The target is a peptidyl-prolyl cis-trans isomerase: MKVELFADVVPKTAENFRQFCTGEFRKDGVPIGYKGSTFHRVIKDFMIQGGDFVNGDGTGVASIYRGPFADENFKLRHSAPGLLSMANSGPSSNGCQFFITCSKCDWLDGKHVVFGKIIDGLLVMRKIENVPTGPNNKPKLPVVISQCGEM

The starting nanobody, numbered sequentially rather than by an antibody scheme: QVQLVESGGGLVQAGDSLRLSCAASGRSISIFNVAWFRQAPGKEREFVAAISGDDGSTYYADSVRGRFTISKDNAKNTVNLRMNSLKSEDTAIYYCAARVGLSGRIRLTTSAFWYWGQGTQVTVSS

Folding the sequences together gives this model.
Amino acid sequence: MKVELFADVVPKTAENFRQFCTGEFRKDGVPIGYKGSTFHRVIKDFMIQGGDFVNGDGTGVASIYRGPFADENFKLRHSAPGLLSMANSGPSSNGCQFFITCSKCDWLDGKHVVFGKIIDGLLVMRKIENVPTGPNNKPKLPVVISQCGEM
Amino acid sequence: QVQLVESGGGLVQAGDSLRLSCAASGRSISIFNVAWFRQAPGKEREFVAAISGDDGSTYYADSVRGRFTISKDNAKNTVNLRMNSLKSEDTAIYYCAARVGLSGRIRLTTSAFWYWGQGTQVTVSS
């Protein structure tokens, strides 16, 4: 999948995602980021969720700002499938986890920060959306980000 | 928009049981973290019970553990609170609250929930 980051609208949020894609951020001298992580939660007709390279199960929090960071703004809406938005556990609890919309999710507007969109490879997202899942919406076979970076 | 409406409150005697229901509209409750809070007169709103939208895990305040049971009915789009062995201390307005489960961490504070019902009164006489 190829994504565009809305760095002009949400530069802090976009830069956090970008550095985890490139692996250029280092914690204690070790690169950390999305390479090798999974989409751990998939809900058909809603979204696919990933980016937990800390715990792999949705409980992990990390950012290039050393922890949860503020909701930068809510200028962008969940208006279509293929939008990238930050997962969180409440106000201003953004970390490393993100989701990609599989449908219009405007009921999330003002609650999750939209920061990007798919510009190529929507079919790949649709394949992930339709993988078989267990009771916790976890893919039965791992869906892994094997390679990621900046173009 | 998600709208929540509580029902099932009333006046009962100590030792009785009640079943509260939280009916959701606008969206399926199946993916939501849903909690019951209560507020007694002159007290702060306090956590009672919650059910996770991620895996269906349940959580209870110490004061109600073993007596109250929270459950989801996805077919009816409701969350229910079965309250057994009621005590006068359980007298309060009971509120249903919800937030979509887009994190594996559930926070059990009032600020963690976006949608709130209007509440239903439960009064337990001794």

All structures and binding effects described here are predicted by computation, not measured in experiments.

The first candidate combines Asp54Pro in the binder's CDR2 with Trp114His in CDR3. The starting design cannot be placed reliably on the target, so neither residue has known contacts. Predicted affinity falls. The candidate's placement is also uncertain, leaving the drop unexplained, and the start remains the incumbent.

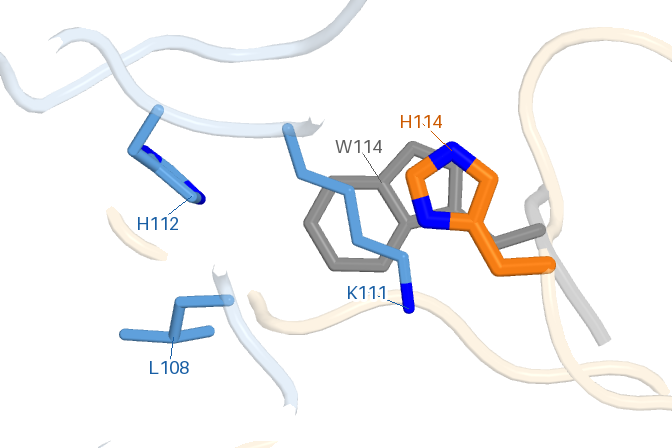
Trp114His, with the old side chain in gray, the new in orange, and target Leu108, Lys111 and His112 in blue. Throughout, dashed lines are the polar contacts of just the one model drawn; the description keeps to bonds found in a majority of the models.

Val100Asn and Tyr115Phe change two CDR3 residues whose partners are likewise unknown. This candidate is expected to be a weaker binder and is dropped. No dependable structure emerges to show why.

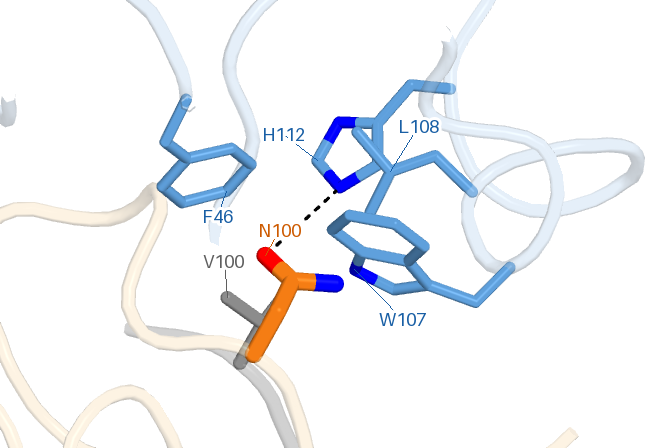
Val100Asn beside target Phe46, Trp107, Leu108 and His112.

Gly101Ala and Trp114Gly add a methyl group and remove a large ring in the still unplaced CDR3. Predicted affinity is about the same, the binding mode stays unresolved, and the incumbent stands.

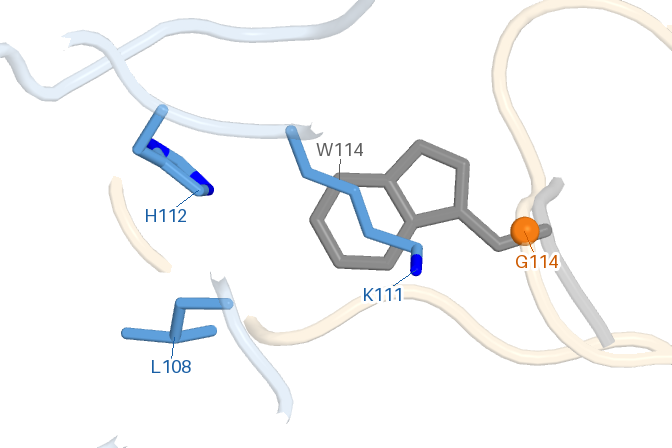
Trp114Gly with target Leu108, Lys111 and His112.

Gly101Lys and Ser111Glu put charges at two CDR3 positions with no established contacts. The candidate is predicted to bind more tightly and becomes the incumbent. A credible complex now appears: Lys101 lies against target Arg41 and hydrogen-bonds to it through its own backbone, while Glu111 only grazes target Pro91. Lysine and arginine are both positive, so charge attraction between them is no explanation. A long side chain may supply packing that glycine and alanine cannot, though neither mutation is tested alone.

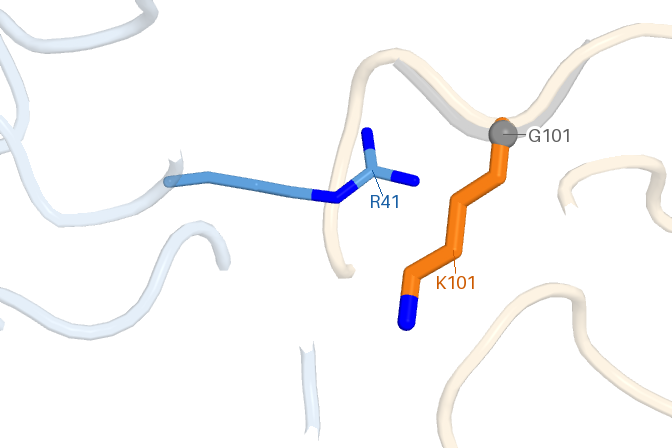
Gly101Lys next to target Arg41.

Ser103His replaces a CDR3 serine that rests on target Ser89. Predicted affinity rises, and the mutation is kept. His103 hydrogen-bonds to target Gln97 and to the backbone of target Gly58 and Gly60, and packs against the target's Thr59, Asn88 and Ser89. The imidazole ring, able to donate and accept hydrogen bonds, probably spans a polar pocket that serine is too short to fill.

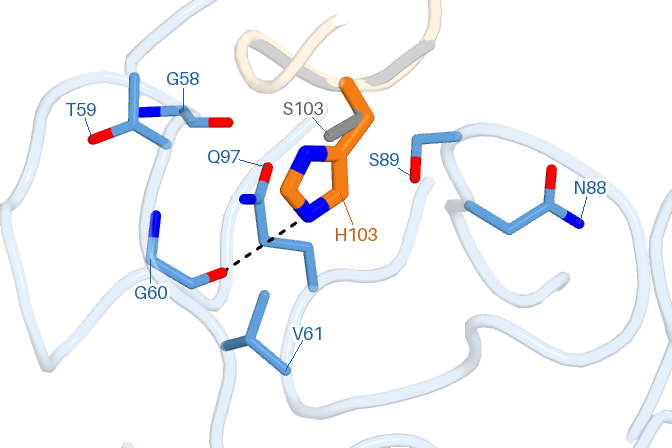
Ser103His among target Gly58, Thr59, Gly60, Asn88, Ser89 and Gln97.

Ser52Thr alters a CDR2 residue with no lasting target contact, and Trp114Asp removes a CDR3 ring lying on target Leu108, Lys111 and His112. By the model, this candidate is more likely to bind, and both mutations join the incumbent. Thr52 still has no steady partner, and Asp114 touches only target Lys111. A negative charge may suit that lysine, but no salt bridge is seen, and Thr52 could contribute indirectly.

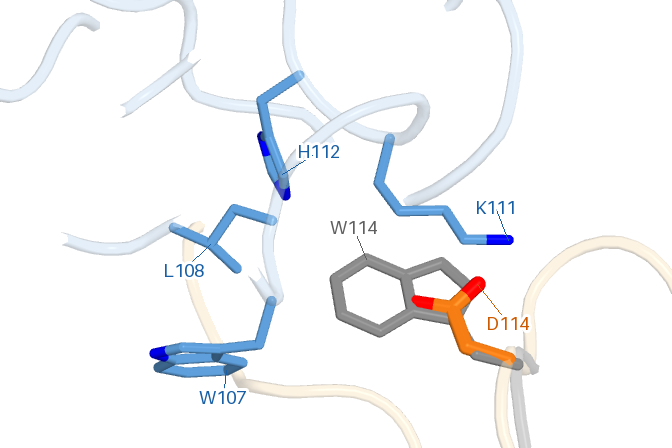
Trp114Asp with target Trp107, Leu108, Lys111 and His112.

Arg107Lys and Tyr115Asn come together in CDR3. Binder Arg107 leans on target Ser89 and hydrogen-bonds to the backbone of target Pro91, while Tyr115 brushes target Trp107. The pair is predicted to bind more weakly and is discarded. Lys107 only skims the target's Ser89, Pro91 and Ser93, Asn115 just reaches target Lys111, and binder Phe32 loses its packing against target Trp107. Lysine may be a poor substitute for arginine's flat, hydrogen-bonding tip, but either mutation could be responsible.

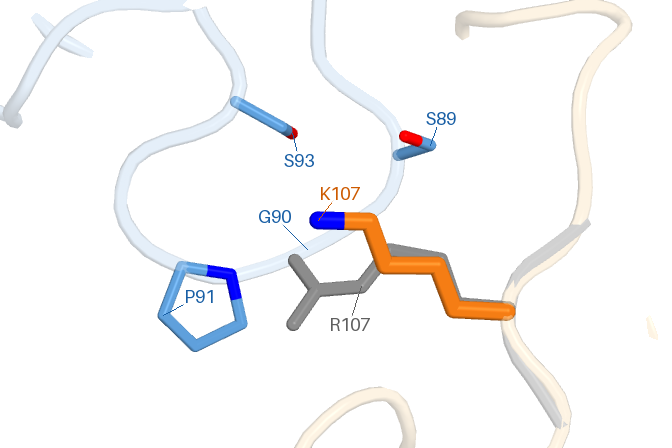
Arg107Lys alongside target Ser89, Gly90, Pro91 and Ser93.

Tyr115Gln changes only the tyrosine that lightly touches target Trp107. Predicted affinity falls, so tyrosine stays. Gln115 makes glancing contact with target Lys111 instead. Such faint contacts explain little; the ring may help support the shape of CDR3.

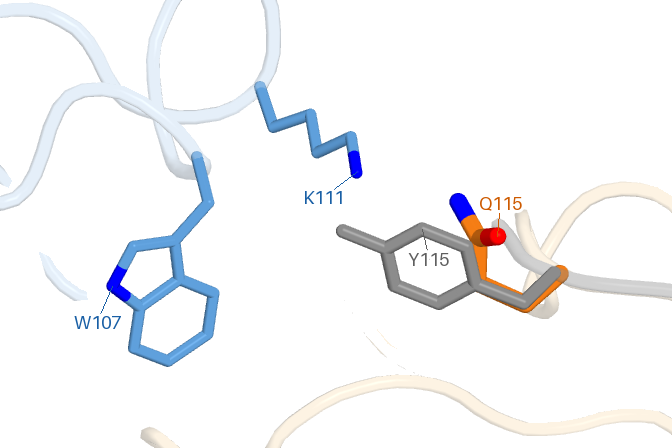
Tyr115Gln with target Trp107 and Lys111.

Val100Ile and Leu102Ile reshape two hydrophobic CDR3 residues. Val100 sits against target Phe46 and Trp107. Leu102 occupies a pocket of target Phe46, Met47, Phe99, Leu108 and His112, with its backbone hydrogen-bonded to target Gln49. The candidate is expected to be a far weaker binder and is set aside. It can no longer be placed with confidence. An extra carbon at 100 or an earlier branch at 102 may spoil a close fit, although both changes look conservative.

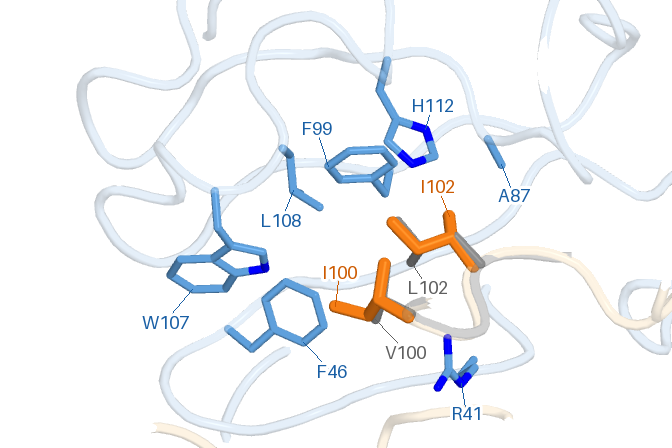
Leu102Ile and Val100Ile amid target Phe46, Phe99, Trp107, Leu108 and His112.

Val100Trp puts a double ring where valine meets target Phe46 and Trp107. Predicted affinity falls sharply, and valine is retained. Trp100 scarcely reaches target Trp107, binder Phe32 loses that same partner, and binder Arg105 comes away from target Val61. The ring is probably too large for the space and displaces other parts of the interface.

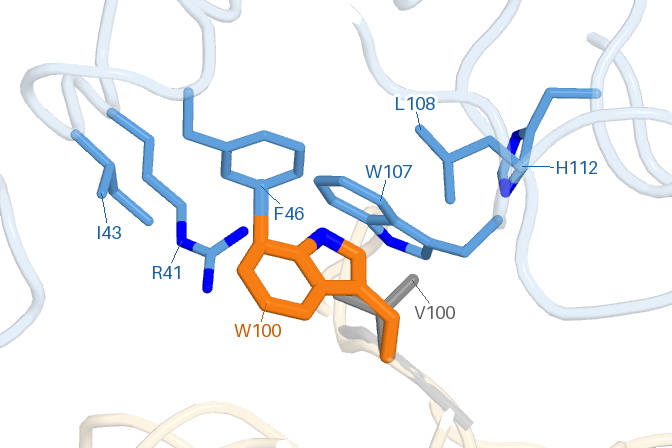
Val100Trp near target Ile43, Phe46, Trp107 and Leu108.

Arg99Tyr replaces a CDR3 arginine that hydrogen-bonds to target Asn88 and the backbone of target Lys111 while resting on target Gly90. The model finds this candidate much less likely to bind, and the incumbent holds. There is no reliable complex to inspect, but a rigid tyrosine presumably cannot bridge those two partners as the long, flexible arginine does.

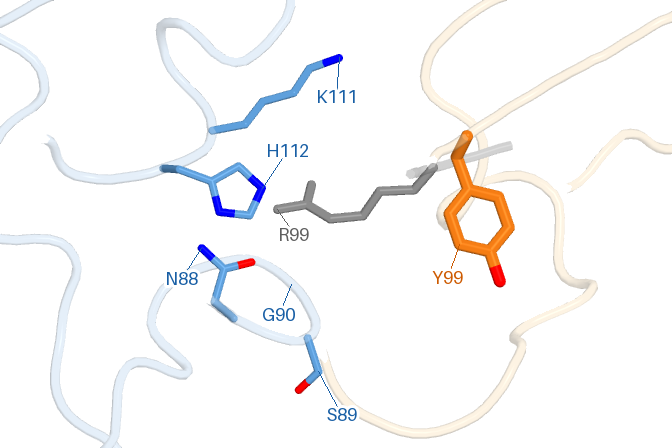
Arg99Tyr with target Asn88, Ser89, Gly90, Lys111 and His112.

Leu102Ala shortens the leucine in the pocket around target Phe46, Met47 and Phe99. The result is predicted to bind far more weakly and is not kept. Its position on the target becomes uncertain. Alanine likely leaves the hydrophobic pocket largely empty. Together with the isoleucine candidate, this suggests that size matters here, and possibly shape too.

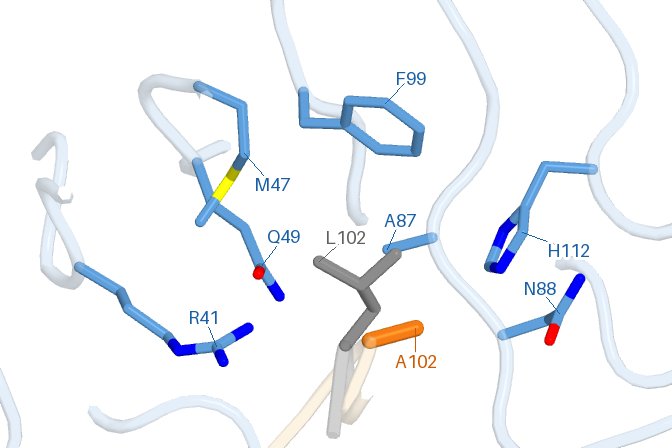
Leu102Ala facing target Met47, Gln49, Phe99 and His112.

Arg27Met changes a CDR1 residue lying against target Trp107, and His103Gly removes the ring bonded to target Gly58, Gly60 and Gln97. Predicted affinity falls, and neither is adopted. Met27 finds no steady partner, and Gly103 makes only faint contacts. New hydrogen bonds join the backbones of binder Gly53 and Leu102 to target Arg41 and Asn88, respectively. However, binder Asp54 loses its salt bridge to target Arg41 and its contacts with target Asn136 and Asn137. The losses apparently outweigh the gains, with each mutation's share unknown.

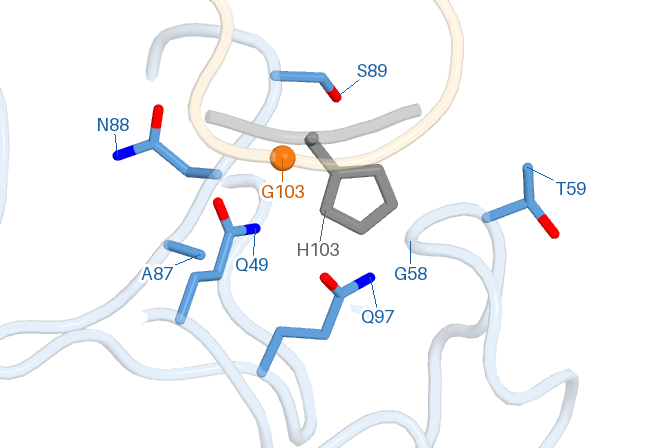
His103Gly with target Gln49, Gly58, Ala87, Asn88, Ser89 and Gln97.

Val100Thr and Tyr115His alter the valine on target Phe46 and Trp107 and the tyrosine at the edge of that tryptophan. Expected binding is essentially unchanged, so the incumbent stays. Thr100 packs against target Phe46 and Leu108 and hydrogen-bonds to target Trp107, which loses contact with binder Phe32. Threonine closely matches valine's shape, and its new bond may offset the lost packing.

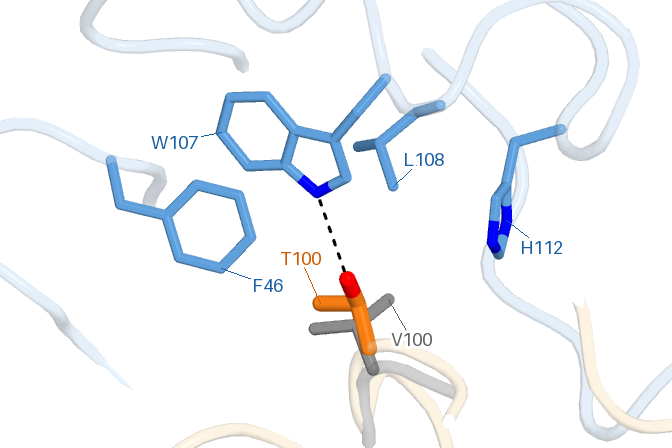
Val100Thr beside target Phe46, Trp107, Leu108 and His112.

His103Tyr enlarges the ring between target Gly58, Gly60 and Gln97, while Asp114Ser removes the charge beside target Lys111. This candidate is expected to be a much weaker binder and is rejected. Tyr103 hydrogen-bonds to the backbone of target Thr59 and Gly60, but the bonds to Gly58 and Gln97 are gone. Ser114 still touches target Lys111. Target Leu108 now meets binder Val100 instead of Leu102, and binder Arg105 leaves target Val61. The larger ring may shift the loop, and the lost charge may also cost something.

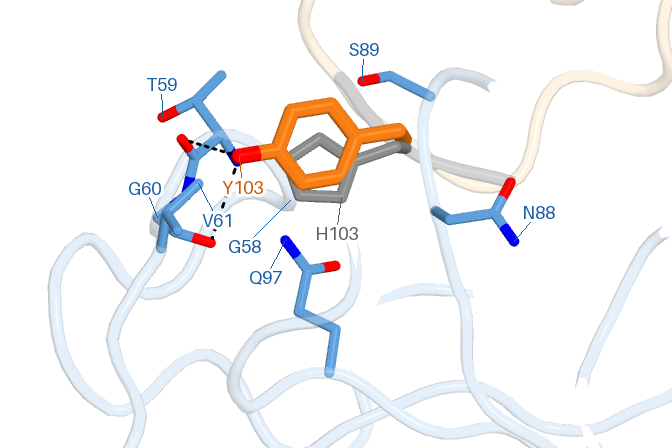
His103Tyr among target Gly58, Thr59, Gly60, Val61 and Gln97.

Asp55Glu in CDR2 and Gly104Trp in CDR3 change residues that hydrogen-bond through their backbones, to target Asn136 and the backbone of target Gly58, respectively. Predicted affinity falls steeply, and the incumbent is unchanged. Both bonds survive, and Trp104 adds packing against target Gly58 and Thr59, so the contacts do not explain the drop. Perhaps the loop needs a backbone shape that glycine adopts more easily.

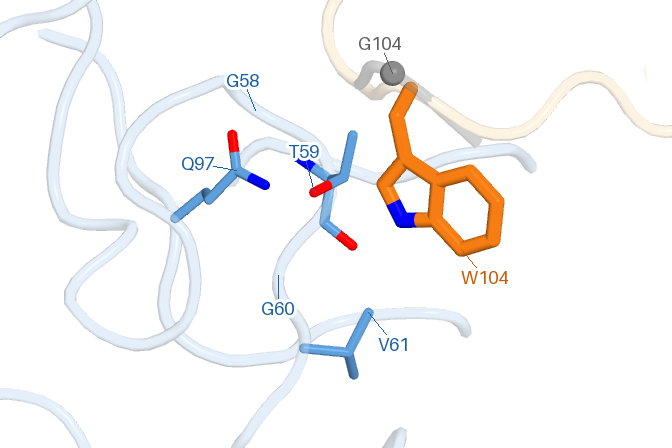
Gly104Trp next to target Gly58, Thr59, Gly60, Val61 and Gln97.

The best design overall carries Ser52Thr, Gly101Lys, Ser103His, Ser111Glu and Trp114Asp: QVQLVESGGGLVQAGDSLRLSCAASGRSISIFNVAWFRQAPGKEREFVAAITGDDGSTYYADSVRGRFTISKDNAKNTVNLRMNSLKSEDTAIYYCAARVKLHGRIRLTTEAFDYWGQGTQVTVSS

It is predicted to bind far more tightly than the start, with moderate confidence in the modelled interface.

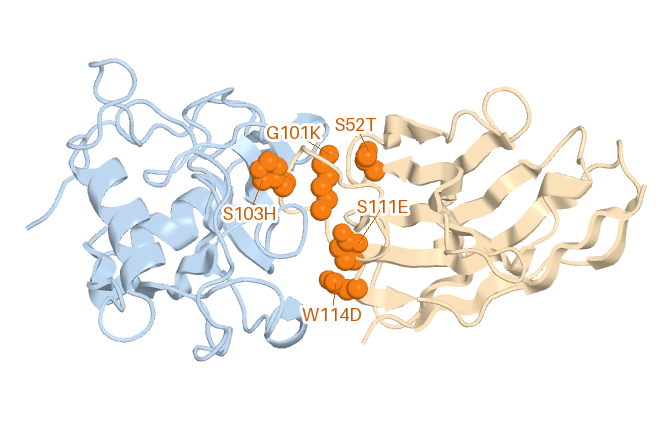
The final complex, with the target in pale blue, the binder in pale orange, and side chains that differ from the start as orange spheres.

For this target, the predictions favor an interface carried by binder residues 99 to 104. They prefer arginine at 99 to bridge target Asn88 and Lys111, compact valine or threonine at 100, and leucine at 102 to fill the hydrophobic pocket. Histidine suits the polar pocket at 103 and is the only gain traced to a single mutation. Lys101, Gly104, Arg107 and Asp114 are also favored in the binder, on evidence from paired changes. Around this core, binder Asp54 pairs with target Arg41, and binder Arg27 and Phe32 rest on target Trp107.

The predictions argue against a bulky ring at binder position 100, tyrosine at 99, a shortened side chain at 102 and glutamine at 115. Less certainly, they disfavor isoleucine at 102, glycine or tyrosine at 103 and tryptophan at 104. Side chains that match each site's shape and hydrogen-bonding partners fare better in the model than added bulk.